Mutational analysis of a nanobody against a tail assembly chaperone

The site on this tail assembly chaperone posed a problem of mixed chemistry. Its helices presented leucine, isoleucine and methionine side chains, interspersed with lysine, glutamate and glutamine. A binder had to cover the nonpolar surface without leaving the neighbouring polar groups deprived of both water and a partner. All structures and effects on binding described here were computed predictions, and none was measured.

Target sequence: MFDVTTLSKRYFGLRLTVEADDGKRDIDLEIEPPKLKTMKRLMALSKSGEDENQIDMLTDAMQKLLSKNKSGYKVPRELIEELNFDELQAILEAFLSWIAEVQNQKN

Starting nanobody (VHH) sequence: QVQLVESGGGLVQAGDSLRLSCAASGREPGILIMGWFRQAPGKERERVASILPGDVFKDYADSVKGRFTISRDNAKRTLYLQMNTLKPEDTAVYYCAASNILSLPYWGQGTQVTVSS

In silico complex, binder last:
Amino acid sequence: MFDVTTLSKRYFGLRLTVEADDGKRDIDLEIEPPKLKTMKRLMALSKSGEDENQIDMLTDAMQKLLSKNKSGYKVPRELIEELNFDELQAILEAFLSWIAEVQNQKN
Amino acid sequence: QVQLVESGGGLVQAGDSLRLSCAASGREPGILIMGWFRQAPGKERERVASILPGDVFKDYADSVKGRFTISRDNAKRTLYLQMNTLKPEDTAVYYCAASNILSLPYWGQGTQVTVSS
């Protein structure tokens, strides 16, 4: 009998650099694998880049995704909102590549 | 700049199957959302299917679930749409699309699919 609770916990490592009063500060996160619901939300955003509701949905989805981490750190929405498109894209590309690598190891 | 070229469209009968292909060239580095859209005469373009890198996450419009399958061959830089049990309602110009998550998609020129009853 396969017991899903026996699966190895794997995390995606991510460092966010934030501006602080006395300079830059690094926040290191170990992100949990995503829920299907979260990923389906991200995939629904491909319909139009002009929909303001989609931008808010993307920000919410990213916040929820990154806030599911080993340390329990709840990522403030402001940190997501300070990312430019290139930074957000790079985070998602790295995360999706990591997921694909994990799937290939199972085969 | 990414260039997308669709092929595989044609005239078929209801119940038939058809496989569309989308060849990508000039792709920028990084991970892109890819997908298929369609536009019937007089209607707005609608999403049919989309796929994320690694081929783990796929999503479909309700109208095509269970009939259409999106897939990708990364070695050939080709996106596919397998369309089974075609209906006259599937008649449309089918477009391949590629984007990063936040930008407007790159579009192909489209390929016509016509399903006769």
């Amino acid at each position: 009998m396969f017991d899903v609770t026996t699966l190895s916990k794997r995390y995606f490592g991510l460092r966010l650099t934030v501006e602080a009063d006395d300079g830059k500060r690094d926040i290191d996160l170990e992100i949990e694998p995503p829920k299907l619901k979260t990923m389906k939300r991200l995939m629904a955003l491909s319909k139009s880049g002009e929909d303001e509701n989609q931008i808010d949905m993307l920000t919410d989805a990213m916040q929820k995704l990154l806030s599911k981490n080993k340390s329990g750190y709840k990522v403030p929405r402001e940190l997501i909102e300070e990312l430019n498109f290139d930074e957000l894209q790079a985070i998602l590309e790295a995360f999706l590549s990591w997921i694909a690598e994990v799937q290939n190891q199972k085969n | 700049q990414v260039q997308l070229v669709e092929s595989g469209g044609g005239l078929v009968q209801a119940g038939d199957s058809l496989r569309l292909s989308c060849a990508a060239s000039g792709r920028e580095p990084g991970i892109l959302i890819m997908g298929w859209f369609r536009q019937a005469p007089g209607k707005e373009r609608e999403r049919v299917a989309s796929i994320l890198p690694g081929d783990v996450f796929k999503d479909y419009a309700d109208s095509v679930k269970g009939r259409f399958t999106i897939s990708r061959d990364n070695a050939k830089r080709t996106l596919y749409l397998q369309m089974n049990t075609l209906k006259p309602e599937d008649t449309a110009v089918y477009y391949c699309a590629a984007s990063n998550i936040l930008s407007l998609p790159y579009w192909g020129q489209g390929t016509q699919v016509t399903v006769s009853s």

Residues were numbered sequentially along each chain, not by an antibody convention. In the starting model, the binder's CDR2 loop lay across the target surface around Met43, Leu96 and Ile99, while CDR3 reached target Leu58, Phe85 and Gln89. Every mutation was made in the binder, on the running best, which was initially the starting design.

Mutant 1. In the modelled complex, the Phe57→Ala and Leu102→Pro variant bound less favorably than the running best. Binder Phe57 in CDR2 had rested against target Pro34, Leu36, Met39, Met43 and Ile99, and binder Leu102 in CDR3 against target Leu58 and Phe85. The mutant could not be placed reliably on the target. Both mutations removed nonpolar bulk, and proline also restricts the backbone, so either could have been responsible. Neither was kept.

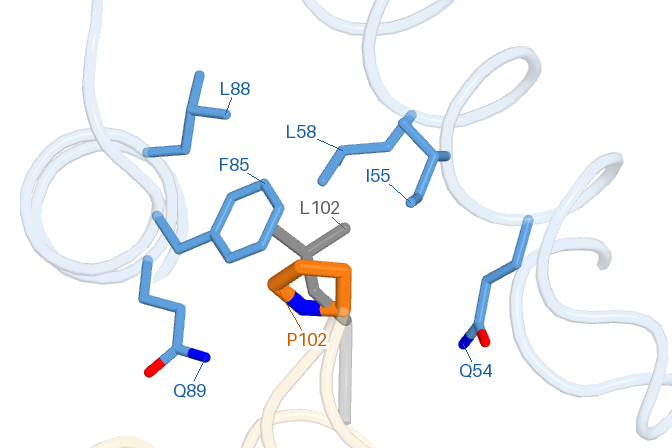
Binder Leu102→Pro near target Leu58, Phe85 and Gln89, with the old side chain in gray, the new one in orange and target residues in blue. Each close-up shows one of several predicted models, with close polar atoms joined by dashes; the text goes by what most predictions agree on, which may be fewer bonds.

Mutant 2. The Gly30→Ala and Pro105→Leu mutant was expected to bind the target less avidly than the running best, and was set aside. Binder Gly30 in CDR1 had only grazed target Glu93, and binder Pro105 in CDR3 had made no persistent contact, yet no dependable binding mode emerged. The contacts did not explain the loss. Glycine permits unusual backbone angles and proline fixes them, so altered loop shape was one possibility.

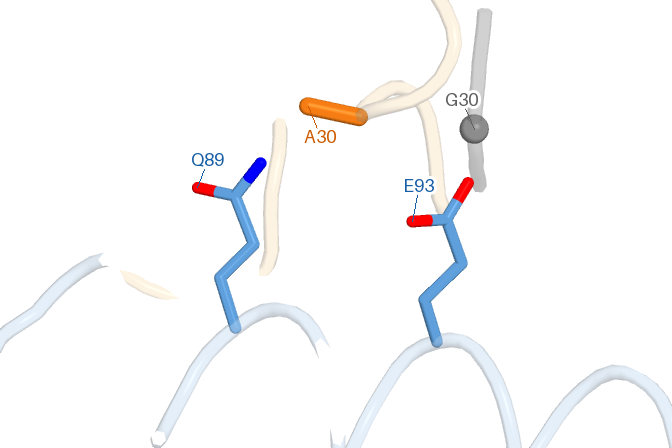
Binder Gly30→Ala near target Gln89 and Glu93.

Mutant 3. Calculations on Pro53→Arg suggested better binding to the target. The proline, in CDR2, had leaned on target Leu96, whereas the arginine formed a salt bridge with target Glu93. Arginine carries its charge at the end of a long, partly nonpolar stem, which probably suited a spot where an acid lay next to a leucine. This mutant became the running best.

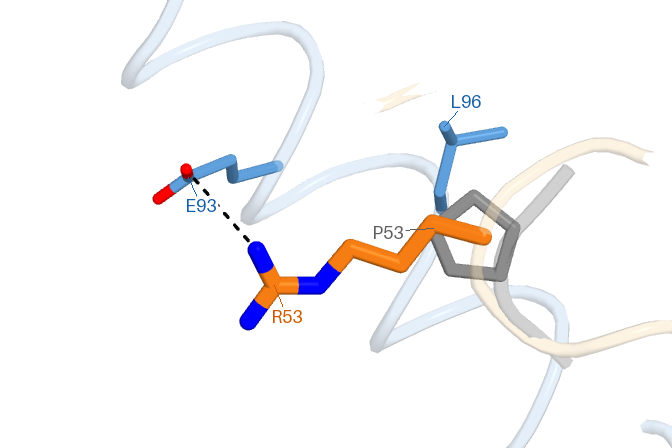
Binder Pro53→Arg with target Glu93 and Leu96.

Mutant 4. With Ser50→Tyr and Phe57→Leu introduced in CDR2, the binder was predicted to hold the target far more loosely. Binder Ser50 had just brushed target Met43, and binder Phe57 had covered target Pro34, Leu36, Met39 and Ile99. No credible arrangement of the complex remained. Tyrosine may have been too large for the space near target Met43, or leucine a poor substitute for the flat ring. The two effects could not be separated, and the pair was dropped.

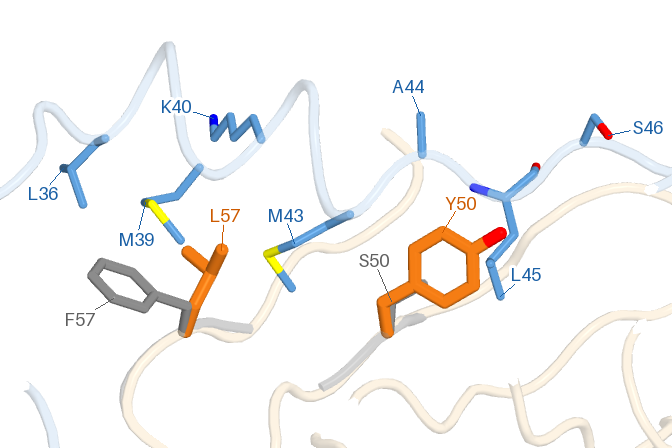
Binder Ser50→Tyr and Phe57→Leu, laid onto the earlier design's pose, near target Leu36, Met39, Met43 and Ser46.

Mutant 5. With Gly54→Ala and Phe57→Ile in CDR2, the binder plausibly bound the target much worse in the model, and neither mutation was retained. Binder Gly54 had made only glancing contact with target Ala100, while Phe57 had occupied its nonpolar patch. The mutant's position on the target was uncertain. Isoleucine preserved hydrophobicity but not the shape of the ring, and alanine may have strained a turn that relied on glycine.

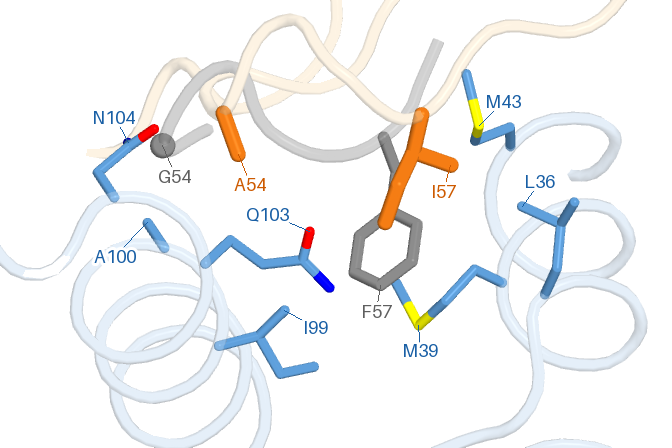
Binder Gly54→Ala and Phe57→Ile near target Leu36, Met39, Ile99 and Ala100.

Mutant 6. After Ile101→Leu and Leu102→Met in CDR3, the binder likely bound tighter, according to the prediction. Binder Ile101 had formed a backbone hydrogen bond to target Gln54, whereas the leucine settled against target Leu42 and Ser46. Binder Met102 preserved the contacts with target Leu58 and Phe85 and extended them to Leu88 and Gln89. The long, flexible methionine and the differently branched leucine may both have fitted the helices more closely, although their contributions were not isolated. Both were carried into the new running best.

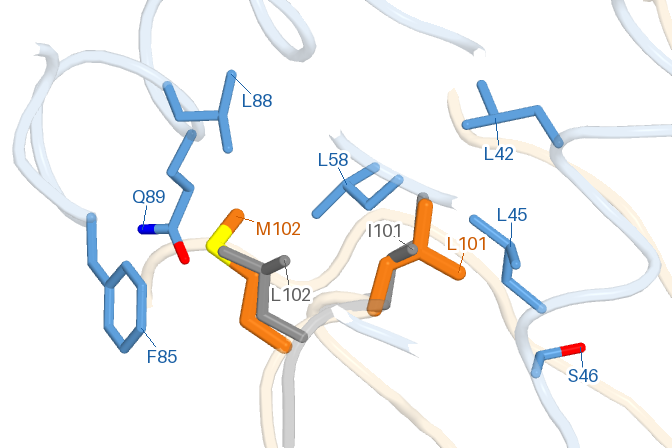
Binder Ile101→Leu and Leu102→Met among target Leu42, Ser46, Leu58, Phe85, Leu88 and Gln89.

Mutant 7. In the modelled complex, the Leu32→Pro and Leu104→Asp variant bound far less favorably than the running best. Binder Leu32 in CDR1 had lain against target Leu92 and Glu93, and binder Leu104 in CDR3 against target Glu50. The variant found no well-defined placement. Proline could have distorted CDR1, and aspartate would have brought a negative charge toward a glutamate. Either might account for the result, and both were discarded.

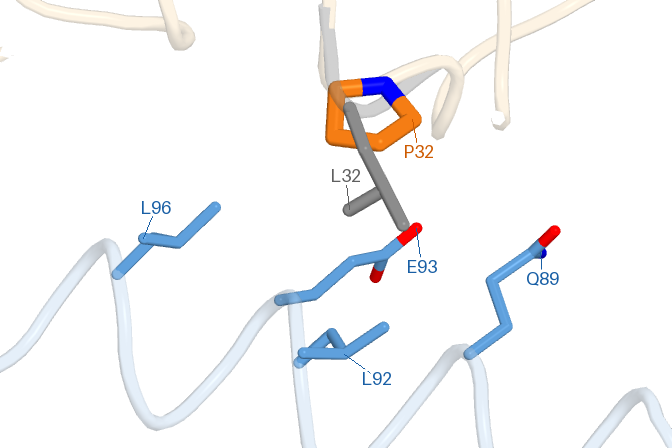
Binder Leu32→Pro, laid onto the earlier design's pose, near target Leu92, Glu93 and Leu96.

Mutant 8. The Arg53→Ala and Met102→Ile mutant was expected to bind much less avidly than the running best, and was not kept. Binder Arg53 had contacted target Glu93 and Leu96, but alanine reached only Leu96. Binder Ile102 still met target Phe85, Leu88 and Gln89 but lost Leu58, and neighbouring binder Leu101 came away from target Leu42. The loss was consistent with a need for long side chains at one or both mutated positions.

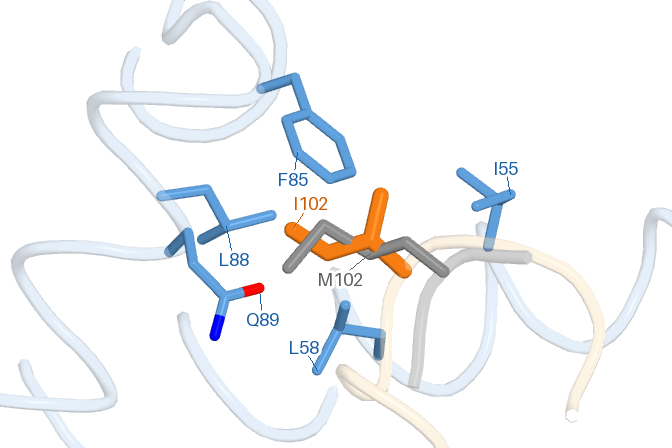
Binder Met102→Ile near target Leu58, Phe85, Leu88 and Gln89.

Mutant 9. Calculations on Glu28→Thr suggested essentially unchanged binding. Neither residue at this CDR1 position engaged the target consistently, which probably explained why removing the charge mattered so little. Binder Met102 lost its contact with target Leu88 at no evident cost. The running best retained Glu28.

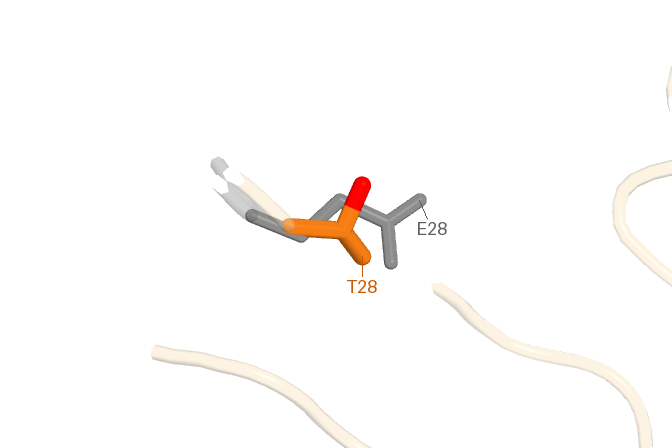
Binder Glu28→Thr, with no target residue close enough to be drawn.

Mutant 10. Once Phe57→Gly was introduced, the binder was predicted to hold the target more loosely. The ring's contacts with target Pro34, Leu36, Met39 and Ile99 gave way to a faint touch on Met43, and binder Leu104 lost contact with target Glu50. This single mutation showed that the phenylalanine contributed in the model, presumably by covering the nonpolar patch, and Phe57 stayed. The penalty was smaller than in mutants 4 and 5, so lost bulk at this position could not wholly explain those results.

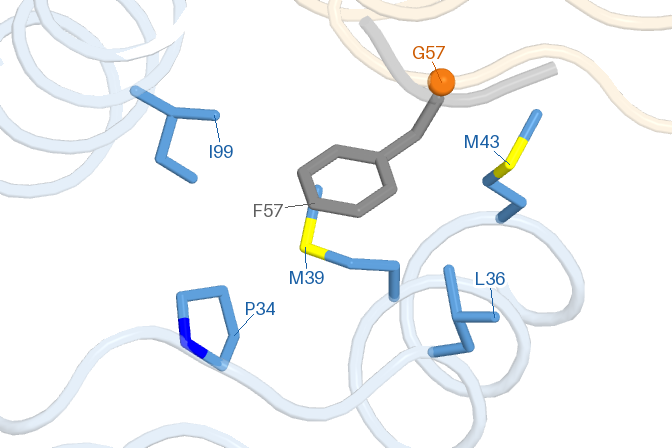
Binder Phe57→Gly near target Pro34, Leu36, Met39, Met43 and Ile99.

Mutant 11. With Asp59→Thr in CDR2, the modelled binder bound the target far worse, and the mutation was rejected. Binder Asp59 had rested on target Met43, and the threonine variant could not be positioned with confidence. That contact alone did not explain so large an effect. Target Lys40 lay nearby, so loss of a complementary negative charge was a reasonable inference.

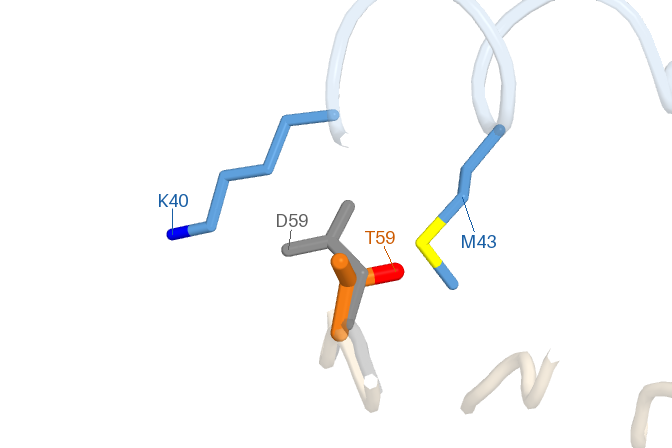
Binder Asp59→Thr, laid onto the earlier design's pose, near target Lys40 and Met43.

Mutant 12. After Phe57→Leu and Asp59→Ala, the binder was likely, by prediction, to bind much more loosely. The mutations removed both the ring over target Pro34, Leu36, Met39 and Ile99 and the carboxylate beside target Met43, and no reliable complex was obtained. Replacing binder Asp59 alone had already been very costly, so this result could not establish how harmful Leu57 was by itself. The running best was unchanged.

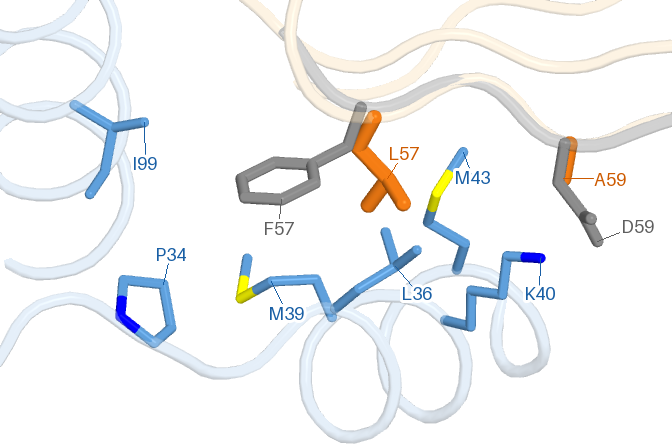
Binder Phe57→Leu and Asp59→Ala, laid onto the earlier design's pose, near target Leu36, Met39, Lys40, Met43 and Ile99.

Mutant 13. In the modelled complex, the Val56→Ile and Ser103→Tyr variant bound less favorably than the running best. Binder Ile56 in CDR2 met target Ile99, Ala100 and Gln103, just as valine had. In CDR3, Tyr103 reached target Ile55, where serine had had no regular partner, and binder Leu32 gained target Gln89. However, binder Leu101 lost target Ser46, binder Met102 lost target Gln89, and binder Gly30 lost a backbone hydrogen bond to target Glu93. Framework Lys65 of the binder also approached the like-charged target Lys40. The added bulk may have shifted the binder at the expense of existing contacts, and the pair was not adopted.

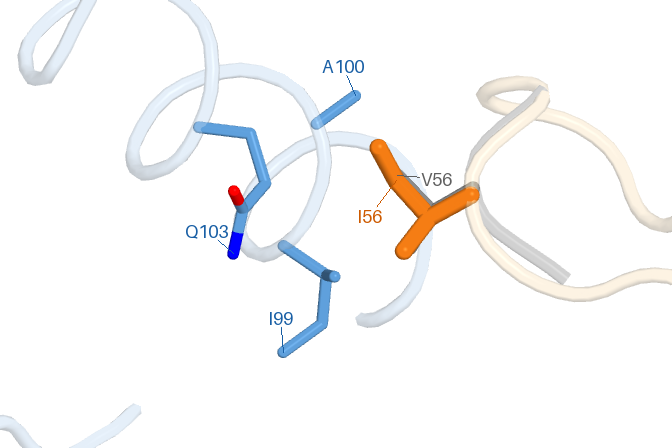
Binder Val56→Ile against target Ile99, Ala100 and Gln103.

Mutant 14. The Ile33→Phe and Ser50→Gly mutant was expected to bind more avidly than the running best. Binder Phe33 in CDR1 contacted target Met43 and Ser46, as isoleucine had, and Gly50 in CDR2 remained barely within reach of Met43. Elsewhere, binder Asp59 gained contact with target Lys40, although binder Lys65 also neared that lysine and binder Arg53 left target Leu96. Aromatic rings pair well with methionine, and removing the serine side chain may have made room for the ring, but neither mutation was tested alone. Both entered the running best.

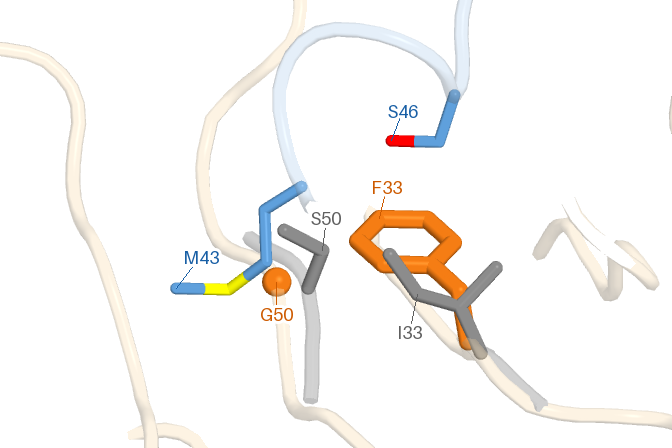
Binder Ile33→Phe and Ser50→Gly beside target Met43 and Ser46.

Mutant 15. Calculations on Glu28→Thr with Leu104→Pro suggested about the same binding. Binder position 28 again stayed clear of the target. Binder Leu104 had lain on target Gly49, whereas proline only skimmed target Asp51. Binder Gly30 and Val56 gained backbone hydrogen bonds to target Gln89 and Gln103, respectively, and binder Leu32 reached target Leu96, while binder Phe57 lost target Pro34 and Ile99. These changes may have offset one another, and leucine appeared dispensable at position 104. The mutant was not carried forward.

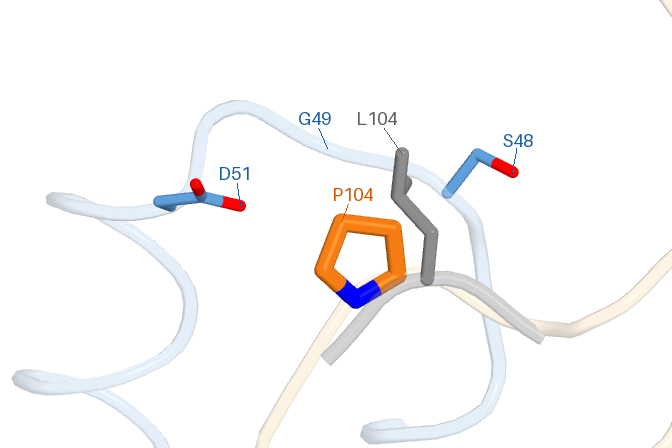
Binder Leu104→Pro near target Ser48, Gly49 and Asp51.

Mutant 16. With Leu52→Met and Leu101→His introduced, the binder was predicted to hold the target far more loosely. Binder Leu52 in CDR2 had sat against target Met39, Met43 and Leu96. Binder Leu101 had contacted target Leu42 and made a backbone hydrogen bond to target Gln54. No convincing placement survived. A polar imidazole may have been unsuitable beside target Leu42, but methionine could also have disturbed the fit of CDR2. Both leucines were retained.

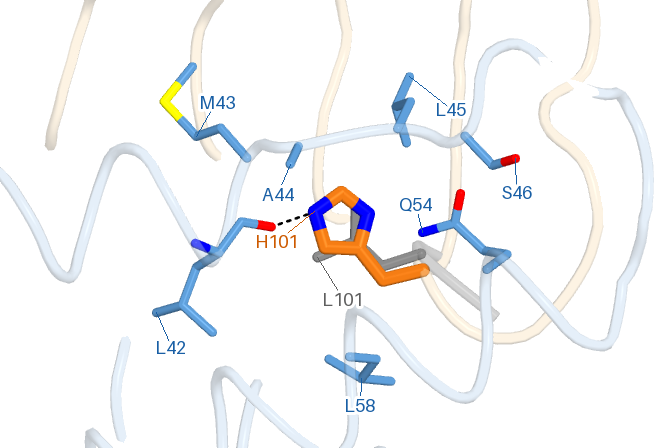
Binder Leu101→His near target Leu42, Ser46, Gln54 and Leu58.

Mutant 17. With Leu101→Asp in place, the modelled binder bound the target much worse, and the mutation was not kept. The leucine's contact with target Leu42 and its backbone hydrogen bond to target Gln54 gave way to a complex of uncertain geometry. Burying a carboxylate against nonpolar surface carries a high desolvation cost. This interpretation fitted the series at position 101, where isoleucine and leucine were accommodated and both mutants bearing a polar residue fared badly.

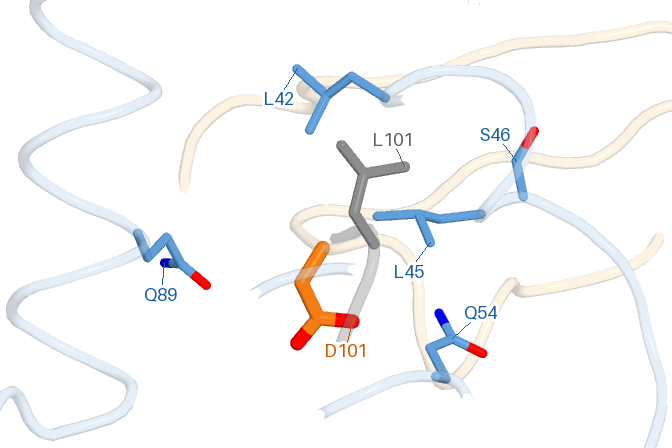
Binder Leu101→Asp, laid onto the earlier design's pose, near target Leu42, Leu45, Ser46 and Gln54.

The best design overall was mutant 14, which differed from the start by Ile33→Phe, Ser50→Gly, Pro53→Arg, Ile101→Leu and Leu102→Met. It was predicted to bind far better than the starting nanobody, although its modelled interface was only moderately confident.

Final sequence: QVQLVESGGGLVQAGDSLRLSCAASGREPGILFMGWFRQAPGKERERVAGILRGDVFKDYADSVKGRFTISRDNAKRTLYLQMNTLKPEDTAVYYCAASNLMSLPYWGQGTQVTVSS

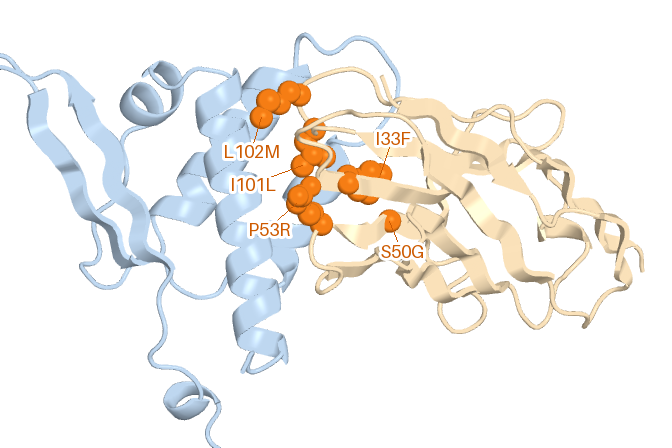
The whole final complex, with the target in pale blue, the binder in pale orange and the side chains that differ from the start as orange spheres.

Taken together, the predictions favored well-fitted nonpolar side chains flanked by complementary charges. Single mutations supported an aromatic ring at binder position 57, over target Pro34, Leu36, Met39 and Ile99, and a nonpolar residue such as leucine at 101, beside target Leu42. They also supported Asp59, which formed a salt bridge with target Lys40 in the final model, and Arg53, which remained against target Glu93 although its salt bridge was no longer evident.

Paired mutations gave less direct support for a flexible methionine at binder position 102, among target Leu58, Phe85, Leu88 and Gln89, and for Phe33 combined with Gly50 near target Met43. Binder Leu32, Leu52 and Val56 completed the nonpolar cover, and the binder's framework Arg47 hydrogen-bonded to target Ser46 and the backbone of Met43, but none of these was varied alone. Binder positions 28 and 104 appeared more tolerant, accepting threonine and proline.

The predictions argued against removing the ring at binder position 57 or the acid at 59, and against placing an acid at 101. With less certainty, they also disfavored shortening the side chains at 53 and 102, adding tyrosine at 50 or 103, introducing proline at 32 or 102, and replacing the loop glycines at 30 and 54.